The target is a response regulator from Myxococcota.

Target sequence: MRILVVEDQDSIRKMIEALVQARGYSVTAVANGAKAIDVATTDPPKLVLLDLMLPGQYDGFEVCRRLRADPTTRSIPVIIISALDDPDSRAKATDAGANAYYTKPFSPIALLKEIERQVGAG

Starting nanobody, numbered sequentially along the chain: QVQLVESGGGLVQPGGSLRLSCAASGFTFNDYVMNWYRQVPGQGLEWVTSILSTGLAEYADSVKGRFTVSRDNPKSTVSLQMNSLKPEDTGVYYCMAFNVRNIDDEHWGQGTQVTVSS

Structure prediction before any mutation:
Amino acid sequence: MRILVVEDQDSIRKMIEALVQARGYSVTAVANGAKAIDVATTDPPKLVLLDLMLPGQYDGFEVCRRLRADPTTRSIPVIIISALDDPDSRAKATDAGANAYYTKPFSPIALLKEIERQVGAG
Amino acid sequence: QVQLVESGGGLVQPGGSLRLSCAASGFTFNDYVMNWYRQVPGQGLEWVTSILSTGLAEYADSVKGRFTVSRDNPKSTVSLQMNSLKPEDTGVYYCMAFNVRNIDDEHWGQGTQVTVSS
């Protein structure tokens, strides 16, 4: 099972990769929103971990909205990981179609349990 | 048979340091993410830090820069170096072992008291 990790910070990306690979997932990691949309459409992952604050043309809210608009990627679970913890950011993520929201820094165990819940739900 | 035994707690003044240790037995230590949690009076259980078998670690914002977690895989121990301690760090600190291959497989220690007070 493949997880797409959309995160531009190396240390956070490496932590997530080590965690989910130890659980047995394969990982594709990208650092910007445009690449995330391209990868998800071309080779649909089982789940997307998505940072809201991304460099370039698309922030994480826009990435999530575009994944929901495309039939190829519409049903893929999206977990937001973000430094933003305000109610407006959480509401915008929900409106964009995100399945869950975790603030940085996050418990690795809590994140892995949410990944398992989303993948198991189907 | 599984045991996690915390030690190193005590009373320290604000700005002081303590080093907690957790000795593990009864399971394959390298298969587990090791964690520290704390129970602060009047609050729920709070995640403090996690360290993967590879040595990669993550910290809660409230302790980042002040606390350092480490593990000694051959000796099956995890340690927490706590510097620049504050009264709000007061609580019971628990060592916890989490098996990434079986998410229902958690083991908890009995806890060690840390008190930061003038």
């Amino acid at each position: 099972m493949r997880i797409l990790v959309v995160e531009d910070q190396d240390s956070i990306r490496k932590m997530i990769e080590a965690l989910v690979q130890a659980r047995g997932y394969s990982v594709t990691a990208v650092a910007n929103g445009a690449k995330a949309i391209d990868v998800a459409t071309t080779d649909p992952p089982k789940l997307v971990l998505l940072d809201l604050m991304l460099p370039g043309q698309y922030d994480g809210f826009e990435v999530c909205r575009r994944l929901r608009a495309d039939p190829t990627t519409r049903s893929i679970p999206v977990i937001i990981i973000s430094a933003l913890d305000d109610p407006d950011s959480r509401a915008k993520a929900t409106d964009a179609g995100a399945n869950a929201y975790y603030t940085k820094p996050f418990s690795p165990i809590a994140l892995l349990k949410e990944i398992e819940r989303q993948v198991g739900a189907g | 048979q599984v045991q996690l035994v915390e030690s190193g707690g005590g009373l320290v003044q604000p700005g002081g340091s303590l080093r907690l240790s957790c000795a593990a037995s009864g399971f394959t230590f390298n298969d587990y993410v090791m964690n520290w949690y704390r129970q602060v009076p009047g609050q729920g259980l709070e995640w403090v830090t996690s360290i993967l078998s590879t040595g990669l670690a993550e910290y809660a914002d409230s302790v980042k820069g002040r606390f350092t977690v480490s593990r000694d895989n051959p000796k099956s121990t995890v340690s927490l170096q706590m510097n620049s301690l504050k009264p709000e760090d007061t609580g019971v600190y628990y060592c916890m072992a989490f098996n990434v291959r079986n998410i229902d497989d958690e083991h908890w220690g009995q806890g060690t008291q840390v008190t930061v007070s003038s």

Every structure and change in binding described here comes from computation, and none has been measured.

The first mutant carries V100T and N102L, both in the binder's CDR3. Val100 rests against target Ala22 and Leu112, while Asn102 only grazes target Arg23. Predicted binding is weaker, so the starting design remains the current lead. Thr100 makes a backbone hydrogen bond to Arg23 but gives up both of the valine's contacts, and binder Ile103 now reaches Leu112. Leu102 stays as peripheral as the asparagine. A hydroxyl may be a poor match for the nonpolar patch beside position 100, although the two edits cannot be separated.

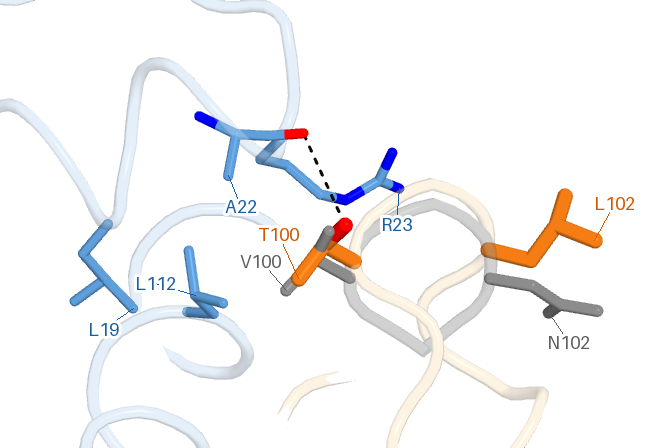
V100T and N102L near target Leu19, Ala22, Arg23 and Leu112, with old side chains in gray, new ones in orange and target residues in blue. Here and below, any dashes link polar atoms that lie close in one sampled model; the text goes by what most predictions agree on, which may be fewer bonds.

S50D and L56I alter CDR2, where Ser50 lies against target Pro108 and Leu56 against target Met15. The pair is predicted to be severely damaging and is dropped. The mutant cannot be placed reliably on the target, so there are no new contacts to read. One plausible cause is the cost of burying a charged aspartate against a proline ring, which offers it no hydrogen bond donor.

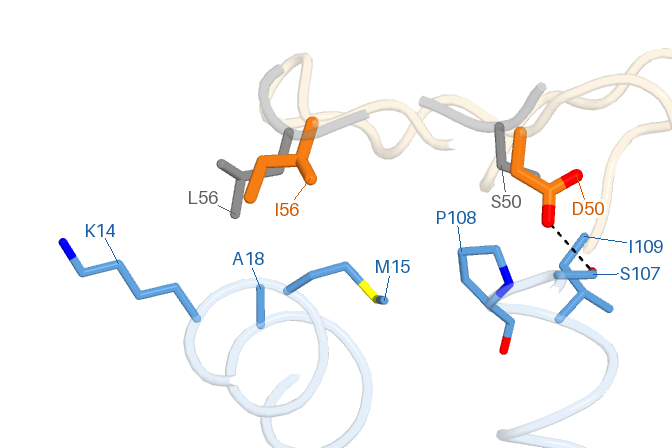
S50D and L56I, shown with target Lys14, Met15, Ala18, Ser107, Pro108 and Ile109.

The next mutant combines N102Y with I103R. Asn102 has only its glancing contact with target Arg23, and Ile103 leans on target Glu116. This is expected to be a much weaker binder, and the current lead stands. No dependable binding geometry emerges. Arginine might seem a natural partner for Glu116, but target Arg23 and Lys113 are also in this area and could repel it. The bulk of the new tyrosine may contribute too.

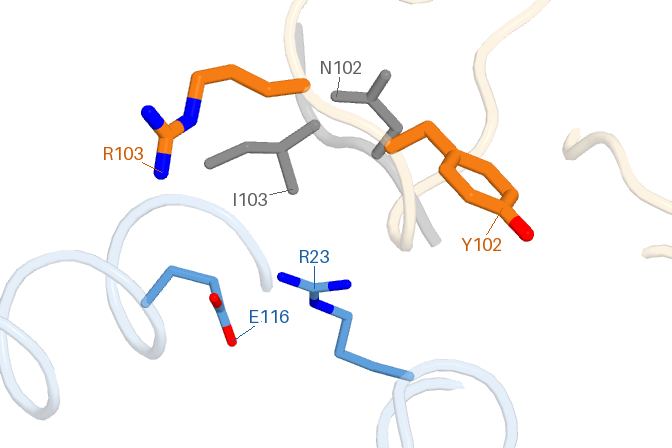
I103R and N102Y laid onto the current lead's pose, beside target Arg23 and Glu116.

Y59D and I103L come next. Tyr59, in CDR2, just brushes target Pro105, and Ile103 sits against target Glu116. Together the edits are predicted to be advantageous, and this mutant becomes the current lead. Asp59 remains at the fringe, whereas Leu103 keeps Glu116 and adds target Arg23 and Leu112. Binder Leu56 also gains target Lys14. Leucine branches farther from the backbone than isoleucine, which may let it bridge the two target helices here. That is the more visible explanation, but a contribution from Asp59 cannot be excluded.

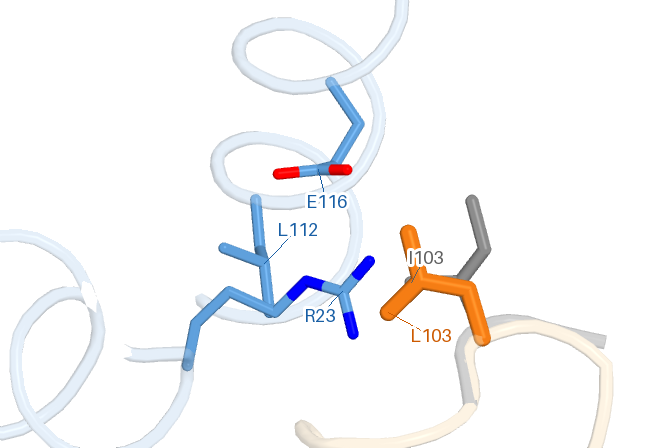
I103L among target Arg23, Leu112 and Glu116.

Another mutant pairs L56F with V100P. Leu56 touches target Lys14 and Met15. Val100 touches target Ala22 and Leu112 and, in the current lead, has a backbone hydrogen bond to target Arg23. The edits are predicted to be tolerated, with binding about unchanged, and are not kept. Phe56 extends to target Ala18, while Pro100 retains Ala22 and the hydrogen bond but loses Leu112. Each edit could be neutral, or a gain at one site could offset a loss at the other.

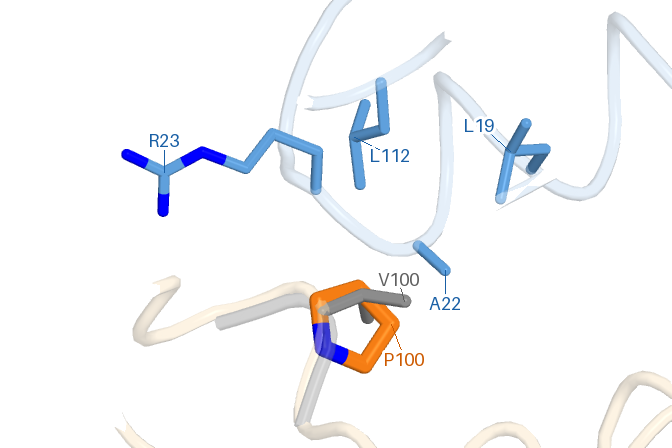
V100P beside target Leu19, Ala22, Arg23 and Leu112.

V100P appears again, now with E58I. Glu58, in CDR2, lies on target Pro105 and Pro108, and Val100 has the contacts just described. Predicted binding is stronger, so both edits enter the current lead. Ile58 settles against target Met15, Phe106 and Pro108, and Pro100 behaves as in the previous mutant. Elsewhere, binder Trp47 gains target Pro105, binder Phe98 trades target Lys113 for Pro108 and Leu112, and binder Leu56 loses target Lys14. Replacing a carboxylate with a hydrocarbon probably suits the nonpolar surface around position 58. The earlier neutral result with V100P points toward E58I, though neither edit is tested alone.

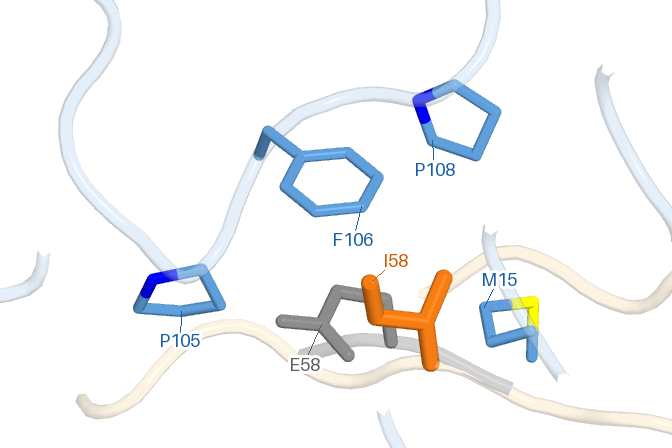
E58I with target Met15, Pro105, Phe106 and Pro108.

R101E and E106V change two charged residues in CDR3. Arg101 lies along target Arg23, hydrogen bonds to the backbone of target Ala22 and Arg23, and bonds to Arg23 through its own backbone as well. Binder Glu106 touches target Ile109 and forms a salt bridge with target Lys113. The mutant is expected to be a weaker binder and is set aside. Glu101 keeps only the bond made by its backbone, and Val106 scarcely reaches Ile109. Losing the arginine's hydrogen bonds, the salt bridge or both probably accounts for the decline.

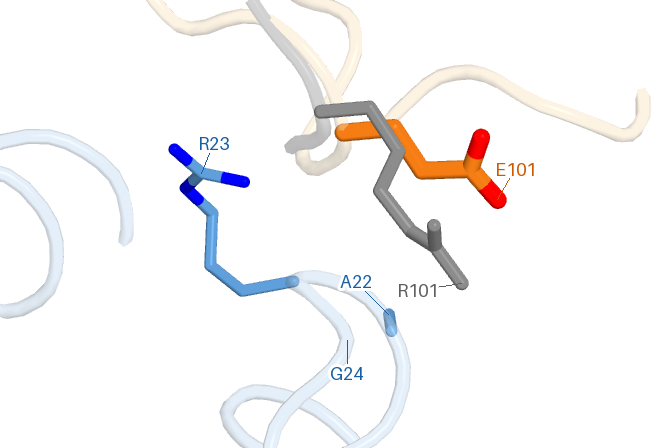
R101E next to target Ala22, Arg23 and Gly24.

The following mutant carries S50L and F98V. Ser50 meets target Pro108, and Phe98 in CDR3 spans target Pro108, Ile109 and Leu112. Predicted binding is far weaker, leaving the current lead in place. Leu50 adds target Leu19, but Val98 holds only Ile109. Binder Trp47 also loses target Pro105 and Phe106, and binder Leu52 loses Leu19. Valine is probably too small to cover the surface under the aromatic ring, and the larger residue at position 50 may displace its neighbors.

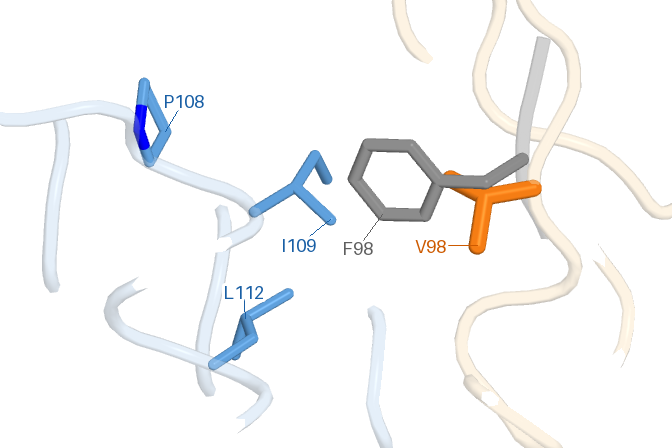
F98V facing target Pro108, Ile109 and Leu112.

L52I is tried together with D105E. Leu52, in CDR2, contacts target Met15, Ala18 and Leu19, while binder Asp105 has no lasting contact with the target. The result is expected to be a stronger binder and takes over as the current lead. Ile52 touches only Met15, and Glu105 still has no steady partner. Other binder residues gain contacts: Leu56 with target Lys14, Pro100 with target Leu112, and Leu103 with target Arg23, which had slipped away. Contacts at the edited sites do not explain the improvement, though a small shift in how the loops sit might.

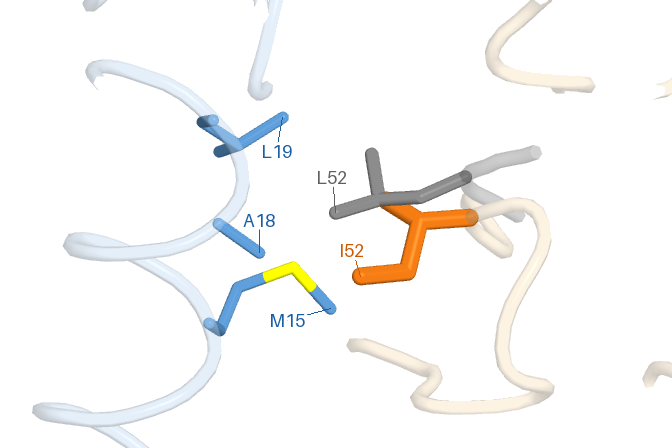
L52I alongside target Met15, Ala18 and Leu19.

In the mutant with D59L and R101Y, the outgoing Asp59 skims target Pro105, and Arg101 runs along target Arg23 while hydrogen bonding to it and to the backbone of target Ala22. The combination is predicted to be strongly damaging and is not adopted. Leu59 stays marginal. Tyr101 rests on Ala22 and keeps its backbone bond to Arg23, but the hydrogen bond to Ala22 is gone. Binder Leu103 gains target Glu116, yet binder Tyr37 loses a hydrogen bond to target Ser107, and binder Ile58 and Phe98 both leave target Pro108. Tyrosine seems unable to replace arginine as an anchor at the helix end, although D59L may share responsibility.

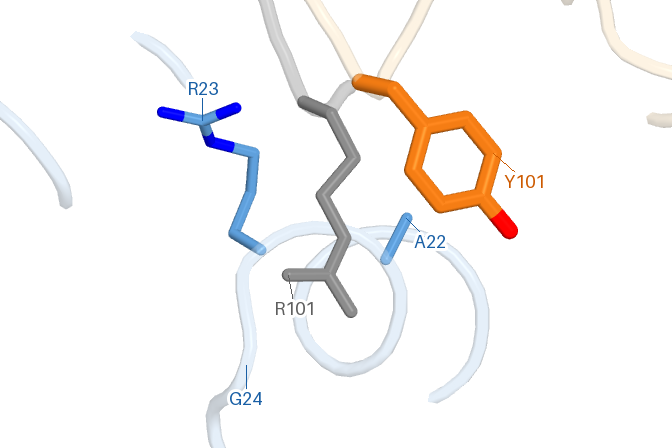
R101Y with target Ala22, Arg23 and Gly24.

F98V returns in combination with L103D. Phe98 covers target Pro108, Ile109 and Leu112, and Leu103 now lies among target Arg23, Leu112 and Lys113. Predicted binding is much weaker, and neither edit is retained. The modelled complex is too uncertain for contacts to be assigned. Both edits remove nonpolar surface around Leu112, which probably outweighs any attraction between the aspartate and its basic neighbors on the target.

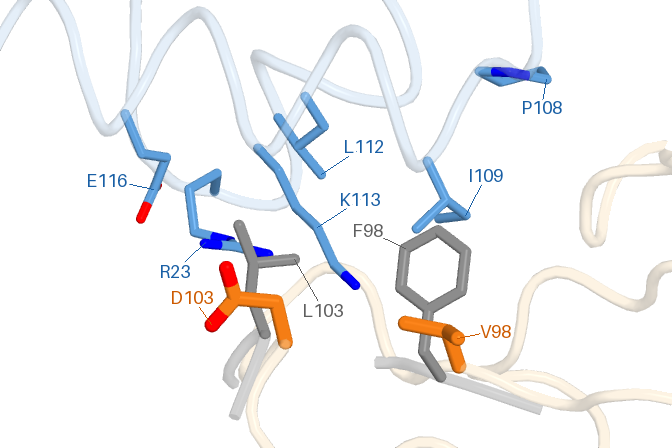
L103D and F98V, shown with target Arg23, Pro108, Ile109, Leu112, Lys113 and Glu116.

The next edits are I58V and M96K. In the current lead, Ile58 reaches target Met15, Pro105, Phe106 and Pro108, and Met96 touches target Ile109. This mutant is expected to be a weaker binder, so it is discarded. Val58 retains only Pro108, while Lys96 still meets Ile109. Binder Asn35 gains Ile109 and binder Leu103 gains target Glu116, but the binder loses the Tyr37 hydrogen bond and the contacts of Phe98 with Pro108 and of Pro100 with target Leu112. Valine may underfill its patch, and lysine may pay a price for bringing charge next to a hydrophobic residue.

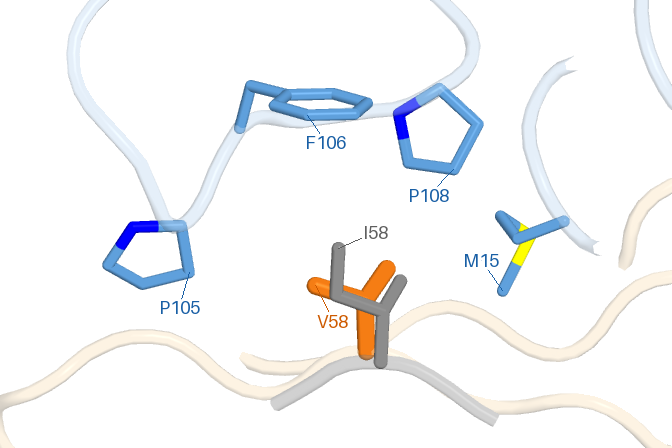
I58V against target Met15, Pro105, Phe106 and Pro108.

L56I and R101K each preserve the side chain's chemical class. Leu56 contacts target Lys14 and Met15, and Arg101 engages target Ala22 and Arg23. The pair is predicted to be damaging, and the current lead is unchanged. Ile56 keeps both of the leucine's partners, but Lys101 makes no hydrogen bonds and only grazes Ala22 and Arg23. This suggests that positive charge is not enough at position 101, and that arginine's flat group of hydrogen bond donors matters. A cost from L56I remains possible.

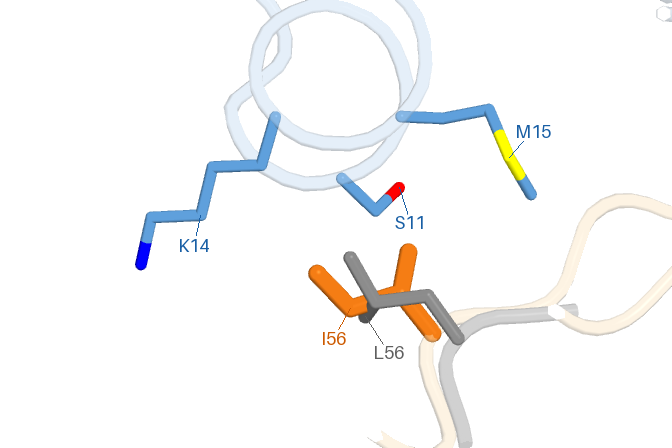
L56I near target Ser11, Lys14 and Met15.

F98W and P100T act on either side of target Leu112. Both outgoing residues touch it, with Phe98 also covering target Pro108 and Ile109, and Pro100 meeting target Ala22 and bonding through its backbone to target Arg23. A far weaker binder is expected, and the edits are left behind. The prediction settles on no trustworthy arrangement. Tryptophan may be too large for the site, and threonine again brings a hydroxyl to a nonpolar patch.

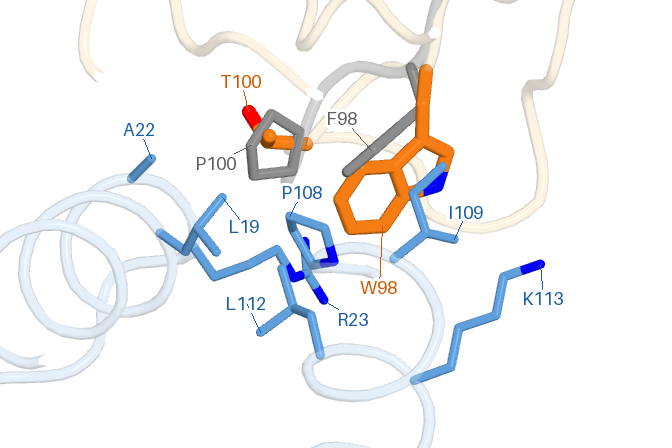
F98W and P100T among target Leu19, Ala22, Arg23, Pro108, Ile109, Leu112 and Lys113.

I58N and L103Q introduce two amides. Ile58 sits on target Met15, Pro105, Phe106 and Pro108, and Leu103 on target Arg23, Leu112 and Lys113. Predicted binding is weaker by a wide margin, so the current lead stays. Asn58 keeps Met15 and hydrogen bonds to the Phe106 backbone. Gln103 keeps Leu112 and Lys113 and bonds to the Leu112 backbone. Meanwhile binder Pro100 loses Leu112, and binder Arg101 loses its bond to target Ala22 and its packing along Arg23. The new hydrogen bonds apparently do not repay the lost contacts and the cost of stripping water from the amides.

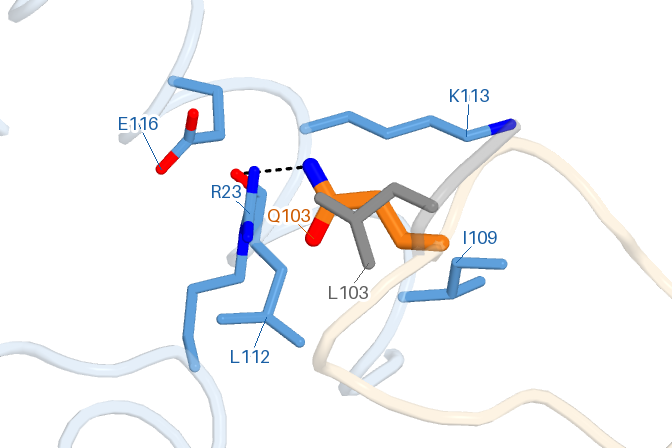
L103Q with target Arg23, Ile109, Leu112, Lys113 and Glu116.

F98W is also paired with P100D. As before, Phe98 lies over target Pro108, Ile109 and Leu112, and Pro100 engages target Ala22, Arg23 and Leu112. These edits are predicted to be highly damaging and are not carried forward. No reliable bound structure results. A carboxylate beside Ala22 and Leu112 is probably unfavorable, but both tryptophan mutants fare badly, so crowding at position 98 is an equally plausible cause.

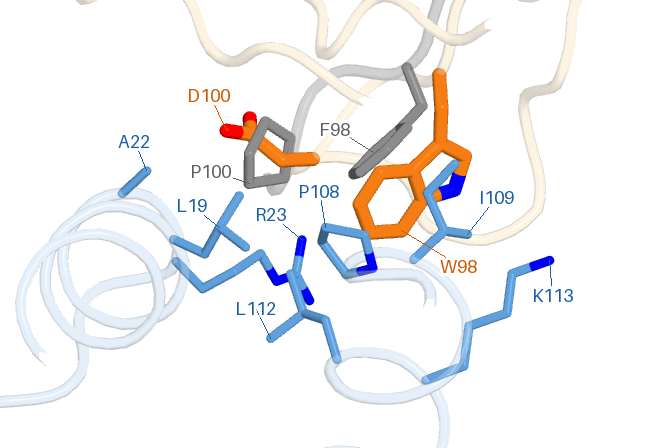
F98W and P100D beside target Leu19, Ala22, Arg23, Pro108, Ile109, Leu112 and Lys113.

The best design overall carries L52I, E58I, Y59D, V100P, I103L and D105E. It is expected to be a much stronger binder than the starting nanobody, and its interface is modelled with confidence.

Final sequence: QVQLVESGGGLVQPGGSLRLSCAASGFTFNDYVMNWYRQVPGQGLEWVTSIISTGLAIDADSVKGRFTVSRDNPKSTVSLQMNSLKPEDTGVYYCMAFNPRNLDEEHWGQGTQVTVSS

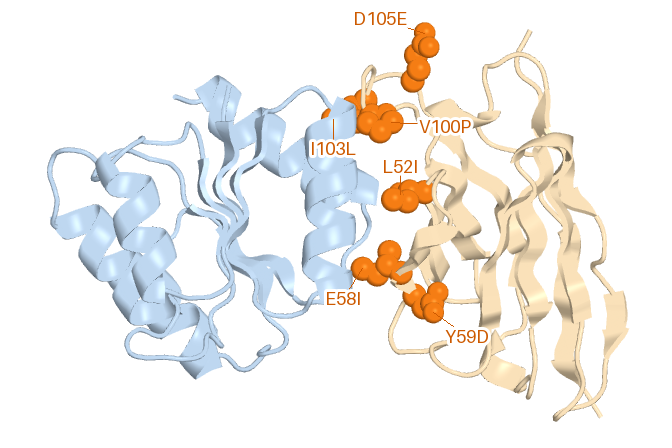
The whole final complex, with the target in pale blue, the binder in pale orange and the side chains that differ from the start as orange spheres.

For this target, the predictions favor closely fitted nonpolar side chains bordered by a few specific polar contacts. Because the edits come in pairs, the preferences at single positions are inferences. On one side, binder Trp47 and Ile58 cover the target stretch from Pro105 to Pro108, with a small Ser50 beside them, while binder Ile52, Leu56 and Ile58 gather around target Met15. On the other, binder Phe98, Pro100 and Leu103 surround target Leu112, and binder Met96 meets target Ile109. The favored side chains are isoleucine at 58, phenylalanine at 98, a compact nonpolar residue such as proline or valine at 100, and leucine at 103. The polar contacts to preserve join binder Arg101 to target Ala22 and Arg23, binder Glu106 to target Lys113, and binder Tyr37 to target Ser107.

The predictions disfavor mutants that put polar or charged groups at binder positions 58, 100 or 103, place lysine at 96, enlarge Ser50, shrink or enlarge Phe98, or replace Arg101, even with lysine. They favor keeping the nonpolar surface well covered over trading that coverage for extra hydrogen bonds.